Biochemist: The target is a Gp49 family protein from Bilophila: MSDLKTYIGVKRIQAEPQERNGKPGYRVIYGPDGYESWSPKDVFEAAYLPISRPDRLMVDDINDFINASDVHVEKRGEKSTLVEIEFPTGWKDYEVSSCVDPANYDEELGKQYALANIASRLWKTLGFVLQWADHGLKTT

The starting minibinder has 92 residues: NKKKAVKAAFFPDGSGGKIAAVLFLVDKETGKKLASMFFLIAIIDPDEDPKENLKKAFEKFFKKYDEELSEKTKEESMEKALELLEKLLEKQ

Co-folded model of the target and the binder:
């Protein structure tokens, strides 16, 4: 019997579309050693997202992530807009936007303010992931 | 059927100097908003270009709603929105 422990890690890789044996997929290049593999399209796209630059997130990357997400909007009470977003990872985030006077309730405006707040948090979350993928963990 | 129009609305973000754009698919005959897409388009960052970000937002919107929009509508709506964005940026 082995003493298995659970680990997580993240990677930044380079890849290009490549058909193999008539099937769509990607040619994948790992690290500076140039280790190479091929991945079927559905397998690769379940694990990796493109980013527009190798070393930082751009607004376009955040917009792509949001627009790949499922957004649901619901009125709560007389003056609040609840937004639920399910990201491509299956992780959910929530935001509520409210007006002071119920007579000023505007669901679309509430939705957009809520999405702006969600986008700000997403920026920080993905920035954390990119830092880890690019630089790894500090070692002693 | 090319009876749809595009409307853009800009929403200032109170934190971090971001501007959001929402693009609406609109029924020309009723004025009803049929769909929308949200985009961030500006931050204070020398590597970001707000006008280019808005162009990319329109291109993604047009790709999603290609069959609803004429080429004339696409070009006119984007050009009008870029003019509005330029005016907003000049006030900074």

Where do they meet?

Structural biologist: Mostly along the target's helices, around Val59 to Asn67 and Glu108 to Trp123, with Arg53, Arg56 and Met58 in a neighboring loop. The binder presents three strands, a loop and its first helix. Every structure and every verdict on binding here is computed rather than measured.

Biochemist: Taking that binder as the parent, what do Phe24Lys and Asp47Asn do?

Structural biologist: The mutant is far less likely to bind, by the model, and has no reliable pose. In the parent, Phe24 rests against target Glu108, while Asp47 forms salt bridges with target Arg53 and Arg56. Losing that negative charge may hurt, but the two mutations cannot be separated.

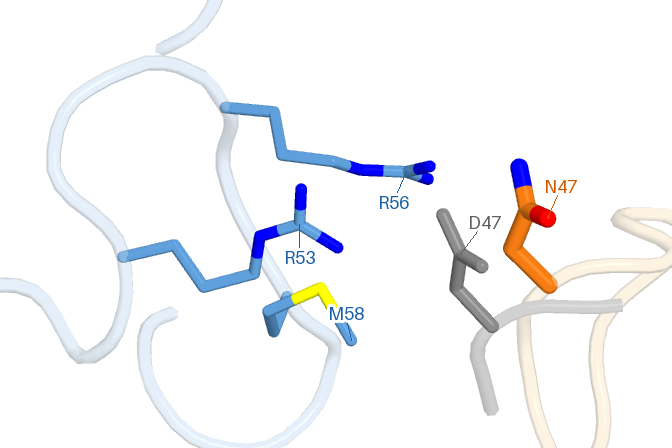
Asp47Asn near target Arg53, Arg56 and Met58, with the old side chain gray, the new one orange and target residues blue. These views use one predicted model apiece and draw its polar contacts as dashes; the text goes by what most predictions agree on, which may be fewer bonds.

Biochemist: And Phe38His, Glu48Phe and Lys56Gln?

Structural biologist: Predicted binding becomes much less likely, with no convincing placement. Phe38 lies against target Ile66, Leu115 and Ala116, a nonpolar patch that probably suits histidine poorly. Also replaced are Glu48, which hydrogen-bonds to the backbone of target Val59, and Lys56, which grazes target Asp60.

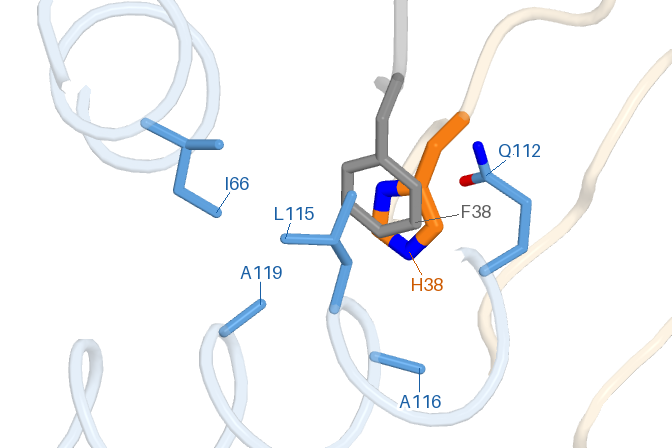
Phe38His beside target Ile66, Leu115 and Ala116.

Biochemist: What about Lys3Asp, Asp49Asn and Asn53Thr?

Structural biologist: This mutant is more likely to bind, by the model, and becomes the parent. Positions 3 and 49 make no steady contact. Thr53 only brushes target Val59, where asparagine packed, but binder Lys18 and Leu40 now reach that valine. Binder Lys56 also takes over from Lys60 in pairing with target Asp60. No single mutation can claim the gain.

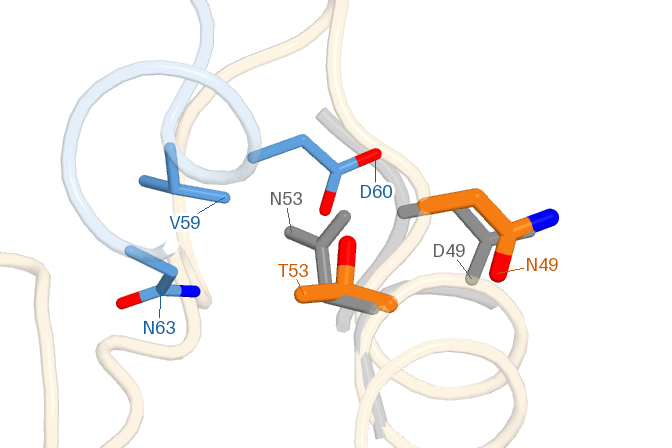
Asn53Thr and Asp49Asn, with target Val59, Asp60 and Asn63.

Biochemist: Val22Gln with Lys33Asn?

Structural biologist: The model finds it about as likely to bind, so the parent stays. Gln22 meets target Gln112 as valine did, and Asn33 adds a hydrogen bond to target Asp106. Binder Met37 and Phe38 lose their contacts with target Asn67, perhaps offsetting that.

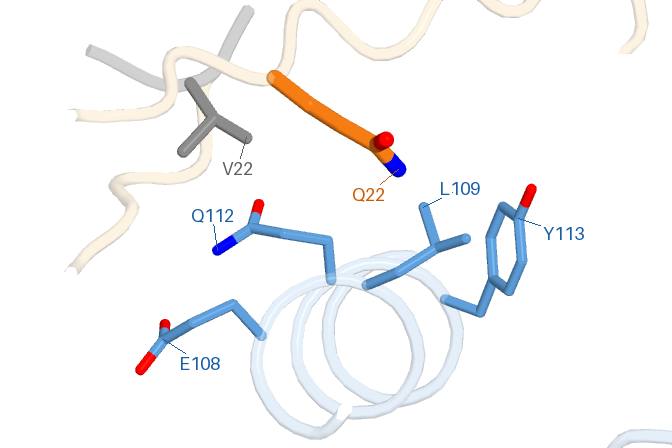
Val22Gln near target Leu109, Gln112 and Tyr113.

Biochemist: Phe38Val, Leu40Ala and Lys56Glu?

Structural biologist: Far less likely to bind, says the model, which cannot settle on a pose. Smaller side chains at 38 and 40 would leave nonpolar surface around target Ile62, Ile66 and Leu115 uncovered. Glu56 would also face target Asp60, turning attraction into repulsion.

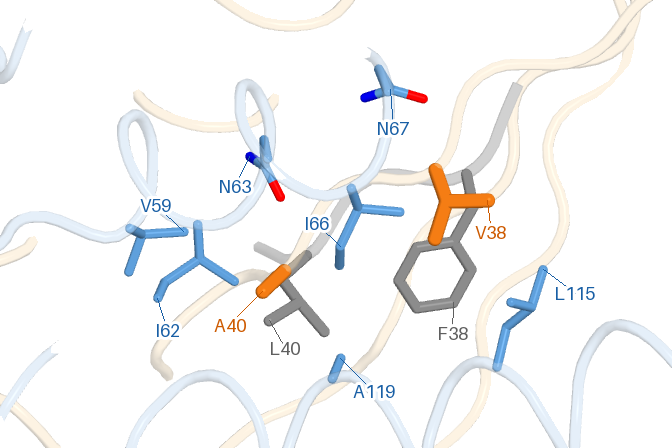
Phe38Val and Leu40Ala, with target Val59, Ile62, Ile66 and Leu115.

Biochemist: How do Asp13Lys, Phe39Leu and Ala57Gln fare?

Structural biologist: They make binding more likely in the model, and all three carry forward. Asp13 only skimmed target Ala116, whereas Lys13 lies against target Tyr113, plausibly using its long hydrocarbon stem. Leu39 touches target Asn63 less than phenylalanine did, and Gln57 just reaches target Asn63 and Asn67. The credit belongs to the set.

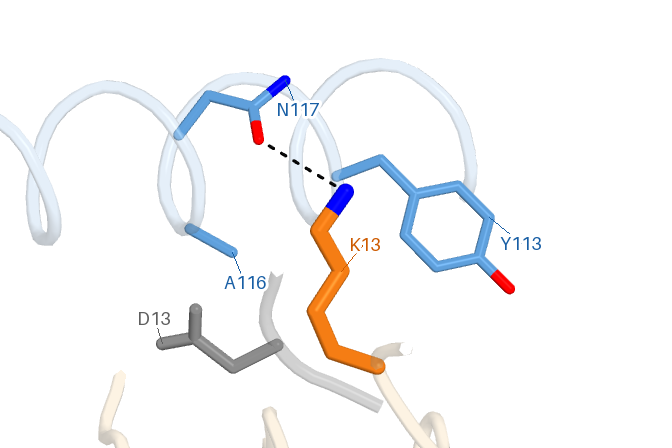
Asp13Lys beside target Tyr113, Ala116 and Asn117.

Biochemist: Ala20Ile and Glu67Asp?

Structural biologist: By the model, this pair is much less likely to bind, and no dependable pose emerges. Ala20 barely reaches target Ala116, and Glu67 has no steady partner on the target, so the parent's contacts leave the drop unexplained.

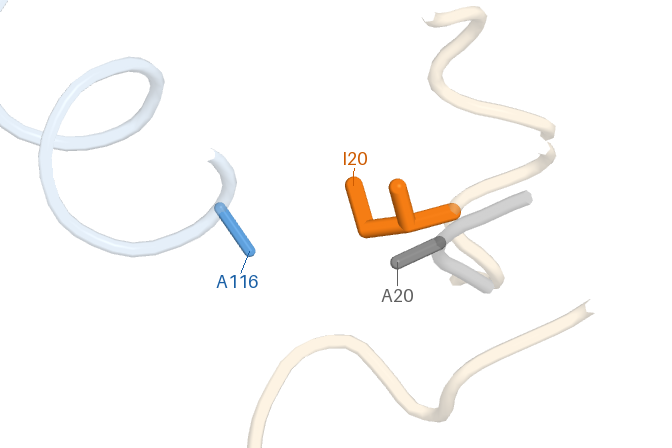
Ala20Ile laid onto the parent's pose, near target Ala116.

Biochemist: Lys63Glu and Glu67Asp?

Structural biologist: The predicted chance of binding is essentially unchanged, and the parent stays. Neither helix position engages the target before or after. Asp67 is therefore tolerable in at least this combination.

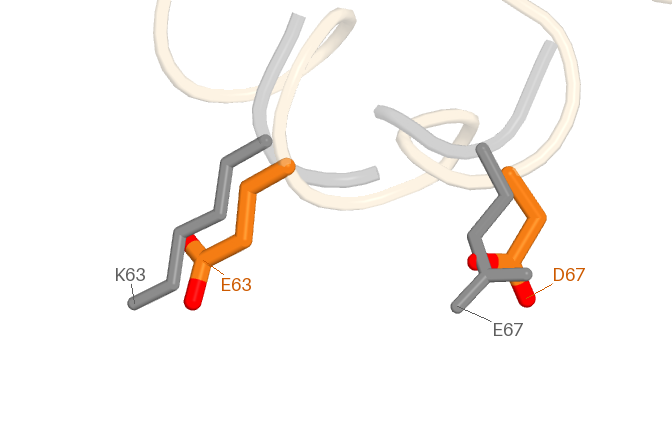
Lys63Glu and Glu67Asp, with no target residue close enough to draw.

Biochemist: Ala20Ile and Ala42Gln?

Structural biologist: Here the model makes binding more likely, giving a new parent. Ile20 spans target Gln112, Tyr113 and Ala116, and Gln42 settles against target Val59. Both seem to fill space that alanine left open, although binder Leu40, Glu48 and Thr53 give up some contacts. Given its earlier showing with Asp67, Ile20 appears to depend on context.

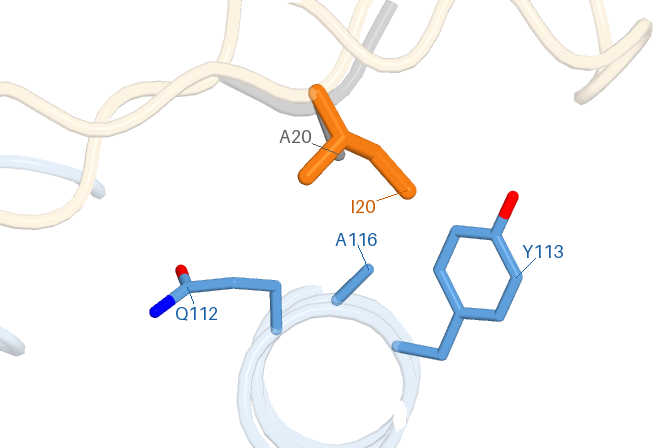
Ala20Ile with target Gln112, Tyr113 and Ala116.

Biochemist: Gly14Ile, Glu67Asp and Glu90Lys?

Structural biologist: The modeled likelihood of binding falls sharply. None of these positions holds the target, yet the pose shifts, and binder Met37 and Phe38 let go of target Asn67. The loop may need glycine's flexibility, but that is an inference.

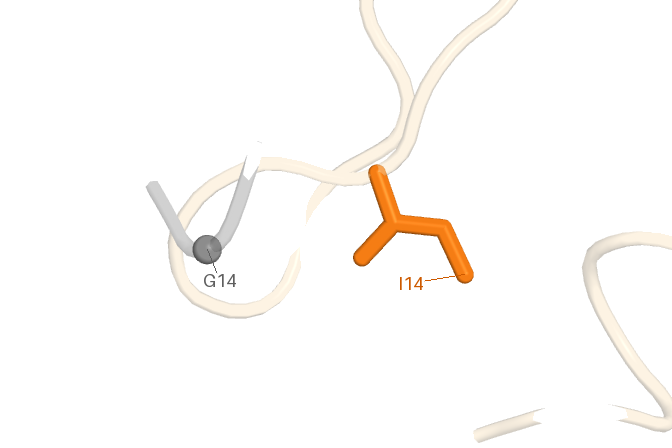
Gly14Ile, with the old binder laid onto the new pose and no target residue near enough to draw.

Biochemist: Phe11Met and Phe24Asp?

Structural biologist: Neither more nor less likely to bind, by the model, so neither is kept. Met11 retains target Gln112 and trades Leu109 for Tyr113. Asp24 brings a like charge near target Glu108, but binder Lys33 forms a salt bridge with that glutamate, possibly compensating.

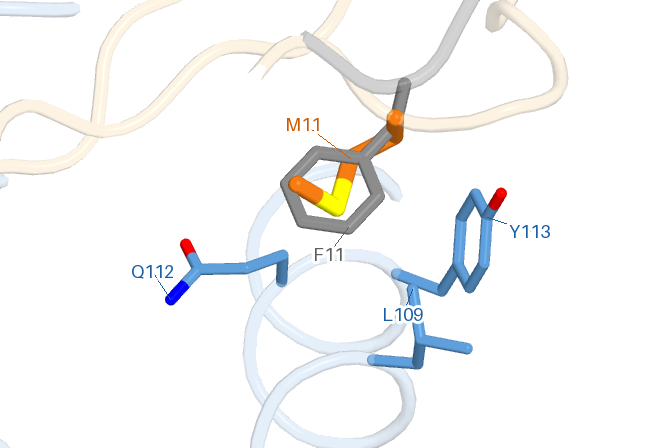
Phe11Met near target Leu109, Gln112 and Tyr113.

Biochemist: Lys7Val, Ala21Gly and Lys63Glu?

Structural biologist: The model rates binding about as likely as for the parent, which remains. Positions 7 and 63 have no steady target contact, and Gly21 grazes target Gln112 just as alanine did. Nearby, binder Pro12 replaces Phe11 against target Leu109.

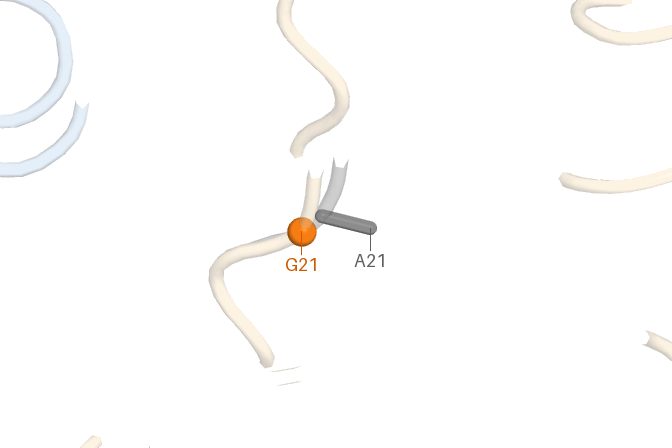
Ala21Gly, with no target residue close enough to show.

Biochemist: Lys13Ile and Gln42Glu?

Structural biologist: That mutant is less likely to bind, according to the model. Ile13 only brushes target Tyr113, where lysine packed, suggesting that reach matters more than hydrophobicity. Glu42 still meets target Val59, though a charge may be unwelcome beside a nonpolar side chain.

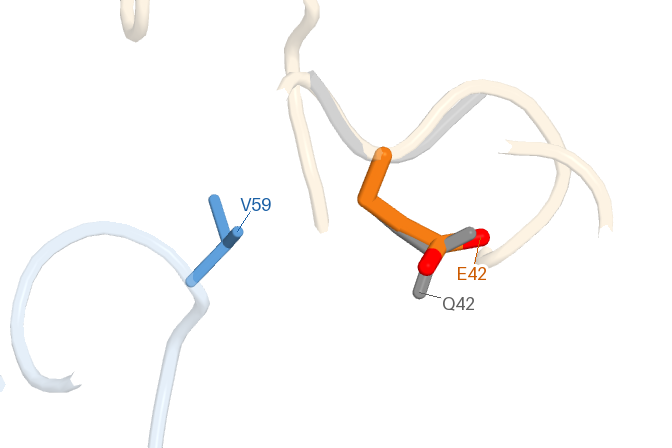
Gln42Glu beside target Val59.

Biochemist: Ile41Leu, Lys63Glu and Glu90Lys?

Structural biologist: Binding is predicted to be less likely. None of the three steadily contacts the target, but binder Gln42 comes off target Val59. Reshaping its neighbor at 41 could disturb the strand, though the cause is uncertain.

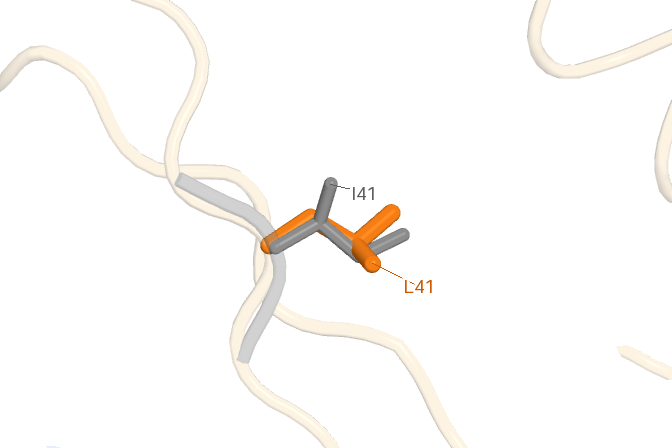
Ile41Leu, with no target residue in drawing range.

Biochemist: Gln42Glu, Asp47Gln and Glu48Ala?

Structural biologist: The model puts this one far below the parent in likelihood of binding. Glu42 keeps its place on target Val59, but neutral Gln47 loses the salt bridges to target Arg53 and Arg56. Ala48 loses both the packing on target Met58 and Val59 and the hydrogen bond to the latter's backbone. This acidic loop looks like an anchor.

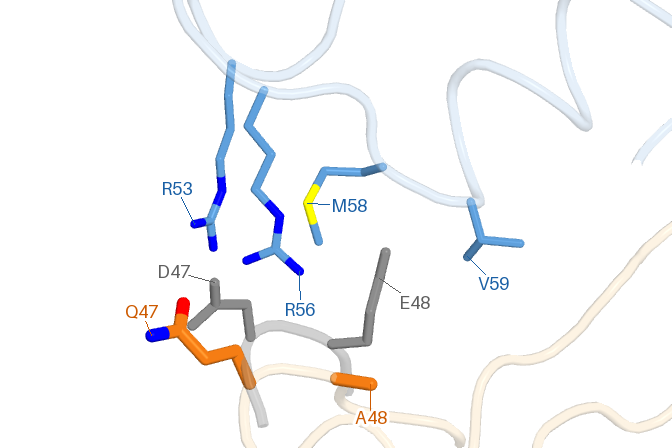
Asp47Gln and Glu48Ala, with target Arg53, Arg56, Met58 and Val59.

Biochemist: Lys13Asn, Phe24Asn and Lys56Gly?

Structural biologist: Together they leave it less likely to bind, by the model. Asn13 scarcely reaches target Tyr113, Asn24 leaves target Glu108, and Gly56 cannot pair with target Asp60. A new hydrogen bond from binder Gln57 to that aspartate apparently fails to compensate.

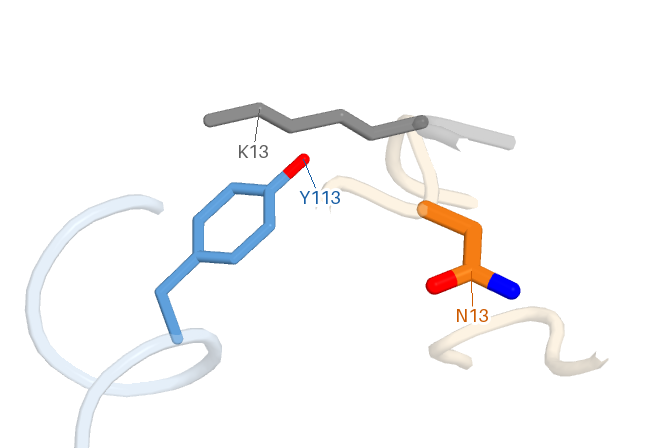
Lys13Asn near target Tyr113.

Biochemist: Leu39Pro and Gln92Asn?

Structural biologist: Predicted binding is far less likely, with no trustworthy pose. Leu39 hardly touches target Asn63, and Gln92 has no steady contact. However, position 39 lies between Phe38 and Leu40, whose backbones hydrogen-bond to target Asn67 and Asn63. Proline lacks an amide hydrogen and restricts the backbone, so it probably distorts this strand.

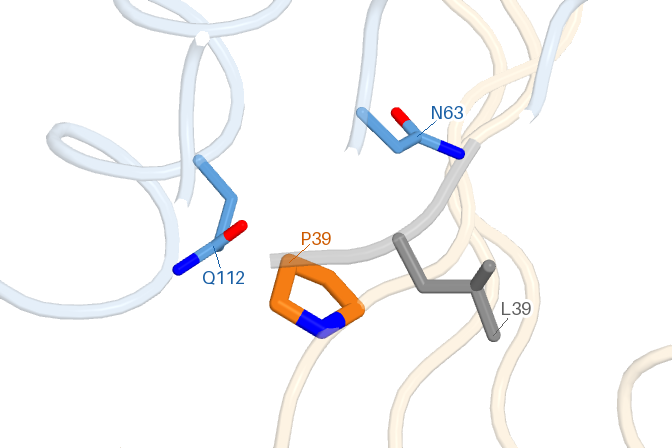
Leu39Pro, with target Asn63 and Gln112.

Biochemist: Phe11Tyr, Phe38Ala and Thr53Glu?

Structural biologist: This mutant is much less likely to bind, by the model, and cannot be placed with confidence. Alanine would strip the ring from target Ile66, Leu115 and Ala116. Tyr11 also adds a hydroxyl near target Leu109, and Glu53 a like charge near target Asp60, so the blame may be shared.

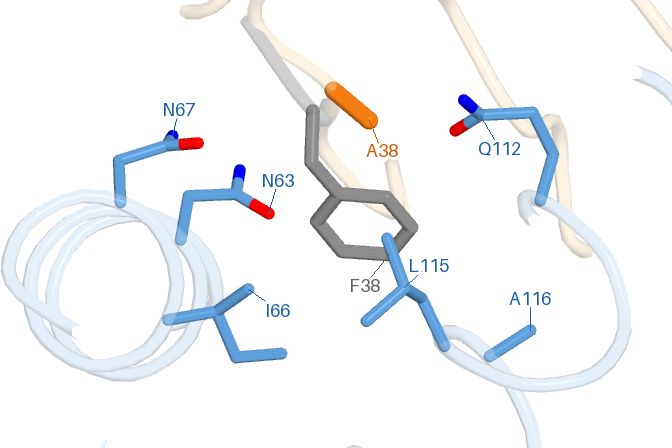
Phe38Ala laid onto the parent's pose, with target Ile66, Leu115 and Ala116.

Biochemist: Leu39Pro, Thr53Arg and Gln57Val?

Structural biologist: The modeled chance of binding drops steeply, and the pose is unresolved. All three original residues touch the target only lightly, around its Asn63. Proline in the strand is again the suspect, though it is never tested alone.

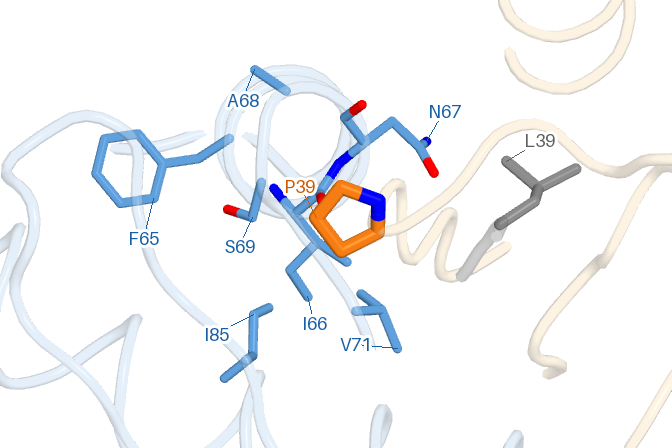
Leu39Pro laid onto the parent's pose, with target Phe65, Ile66 and Asn67.

Biochemist: Which design comes out best overall?

Structural biologist: The one carrying Lys3Asp, Asp13Lys, Ala20Ile, Phe39Leu, Ala42Gln, Asp49Asn, Asn53Thr and Ala57Gln. By the model, it is far more likely to bind than the starting design, and its predicted interface is confident.

Its sequence is: NKDKAVKAAFFPKGSGGKIIAVLFLVDKETGKKLASMFLLIQIIDPDENPKETLKKQFEKFFKKYDEELSEKTKEESMEKALELLEKLLEKQ

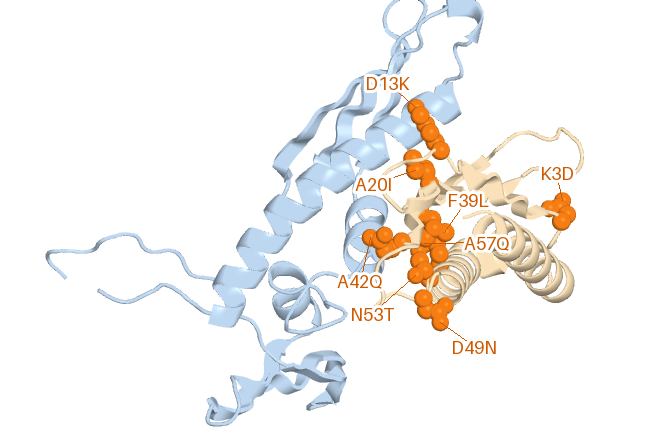
The final complex, with the target pale blue, the binder pale orange and side chains that differ from the start as orange spheres.

Biochemist: So what does this target want from a binder?

Structural biologist: The predictions favor a large nonpolar side chain like Phe38 on target Ile66, Leu115 and Ala116, within an intact strand whose backbone hydrogen-bonds to target Asn63 and Asn67. They favor an acidic loop, with Asp45 and Asp47 facing the target's arginines and Glu48 reaching the backbone of its Val59. Binder Lys56 and Lys60 complement target Asp60 and Asp64.

Around that core, they favor side chains with enough reach: Lys13 and Ile20 at target Tyr113, and neutral Gln42 at target Val59. Binder positions 11, 22 and 24 appear more forgiving.

They disfavor shrinking Phe38 or making it polar, neutralizing Asp47, replacing Glu48, and putting proline at 39 or perhaps bulk at 14. Because these mutations always come in groups, each preference is an inference from the pattern.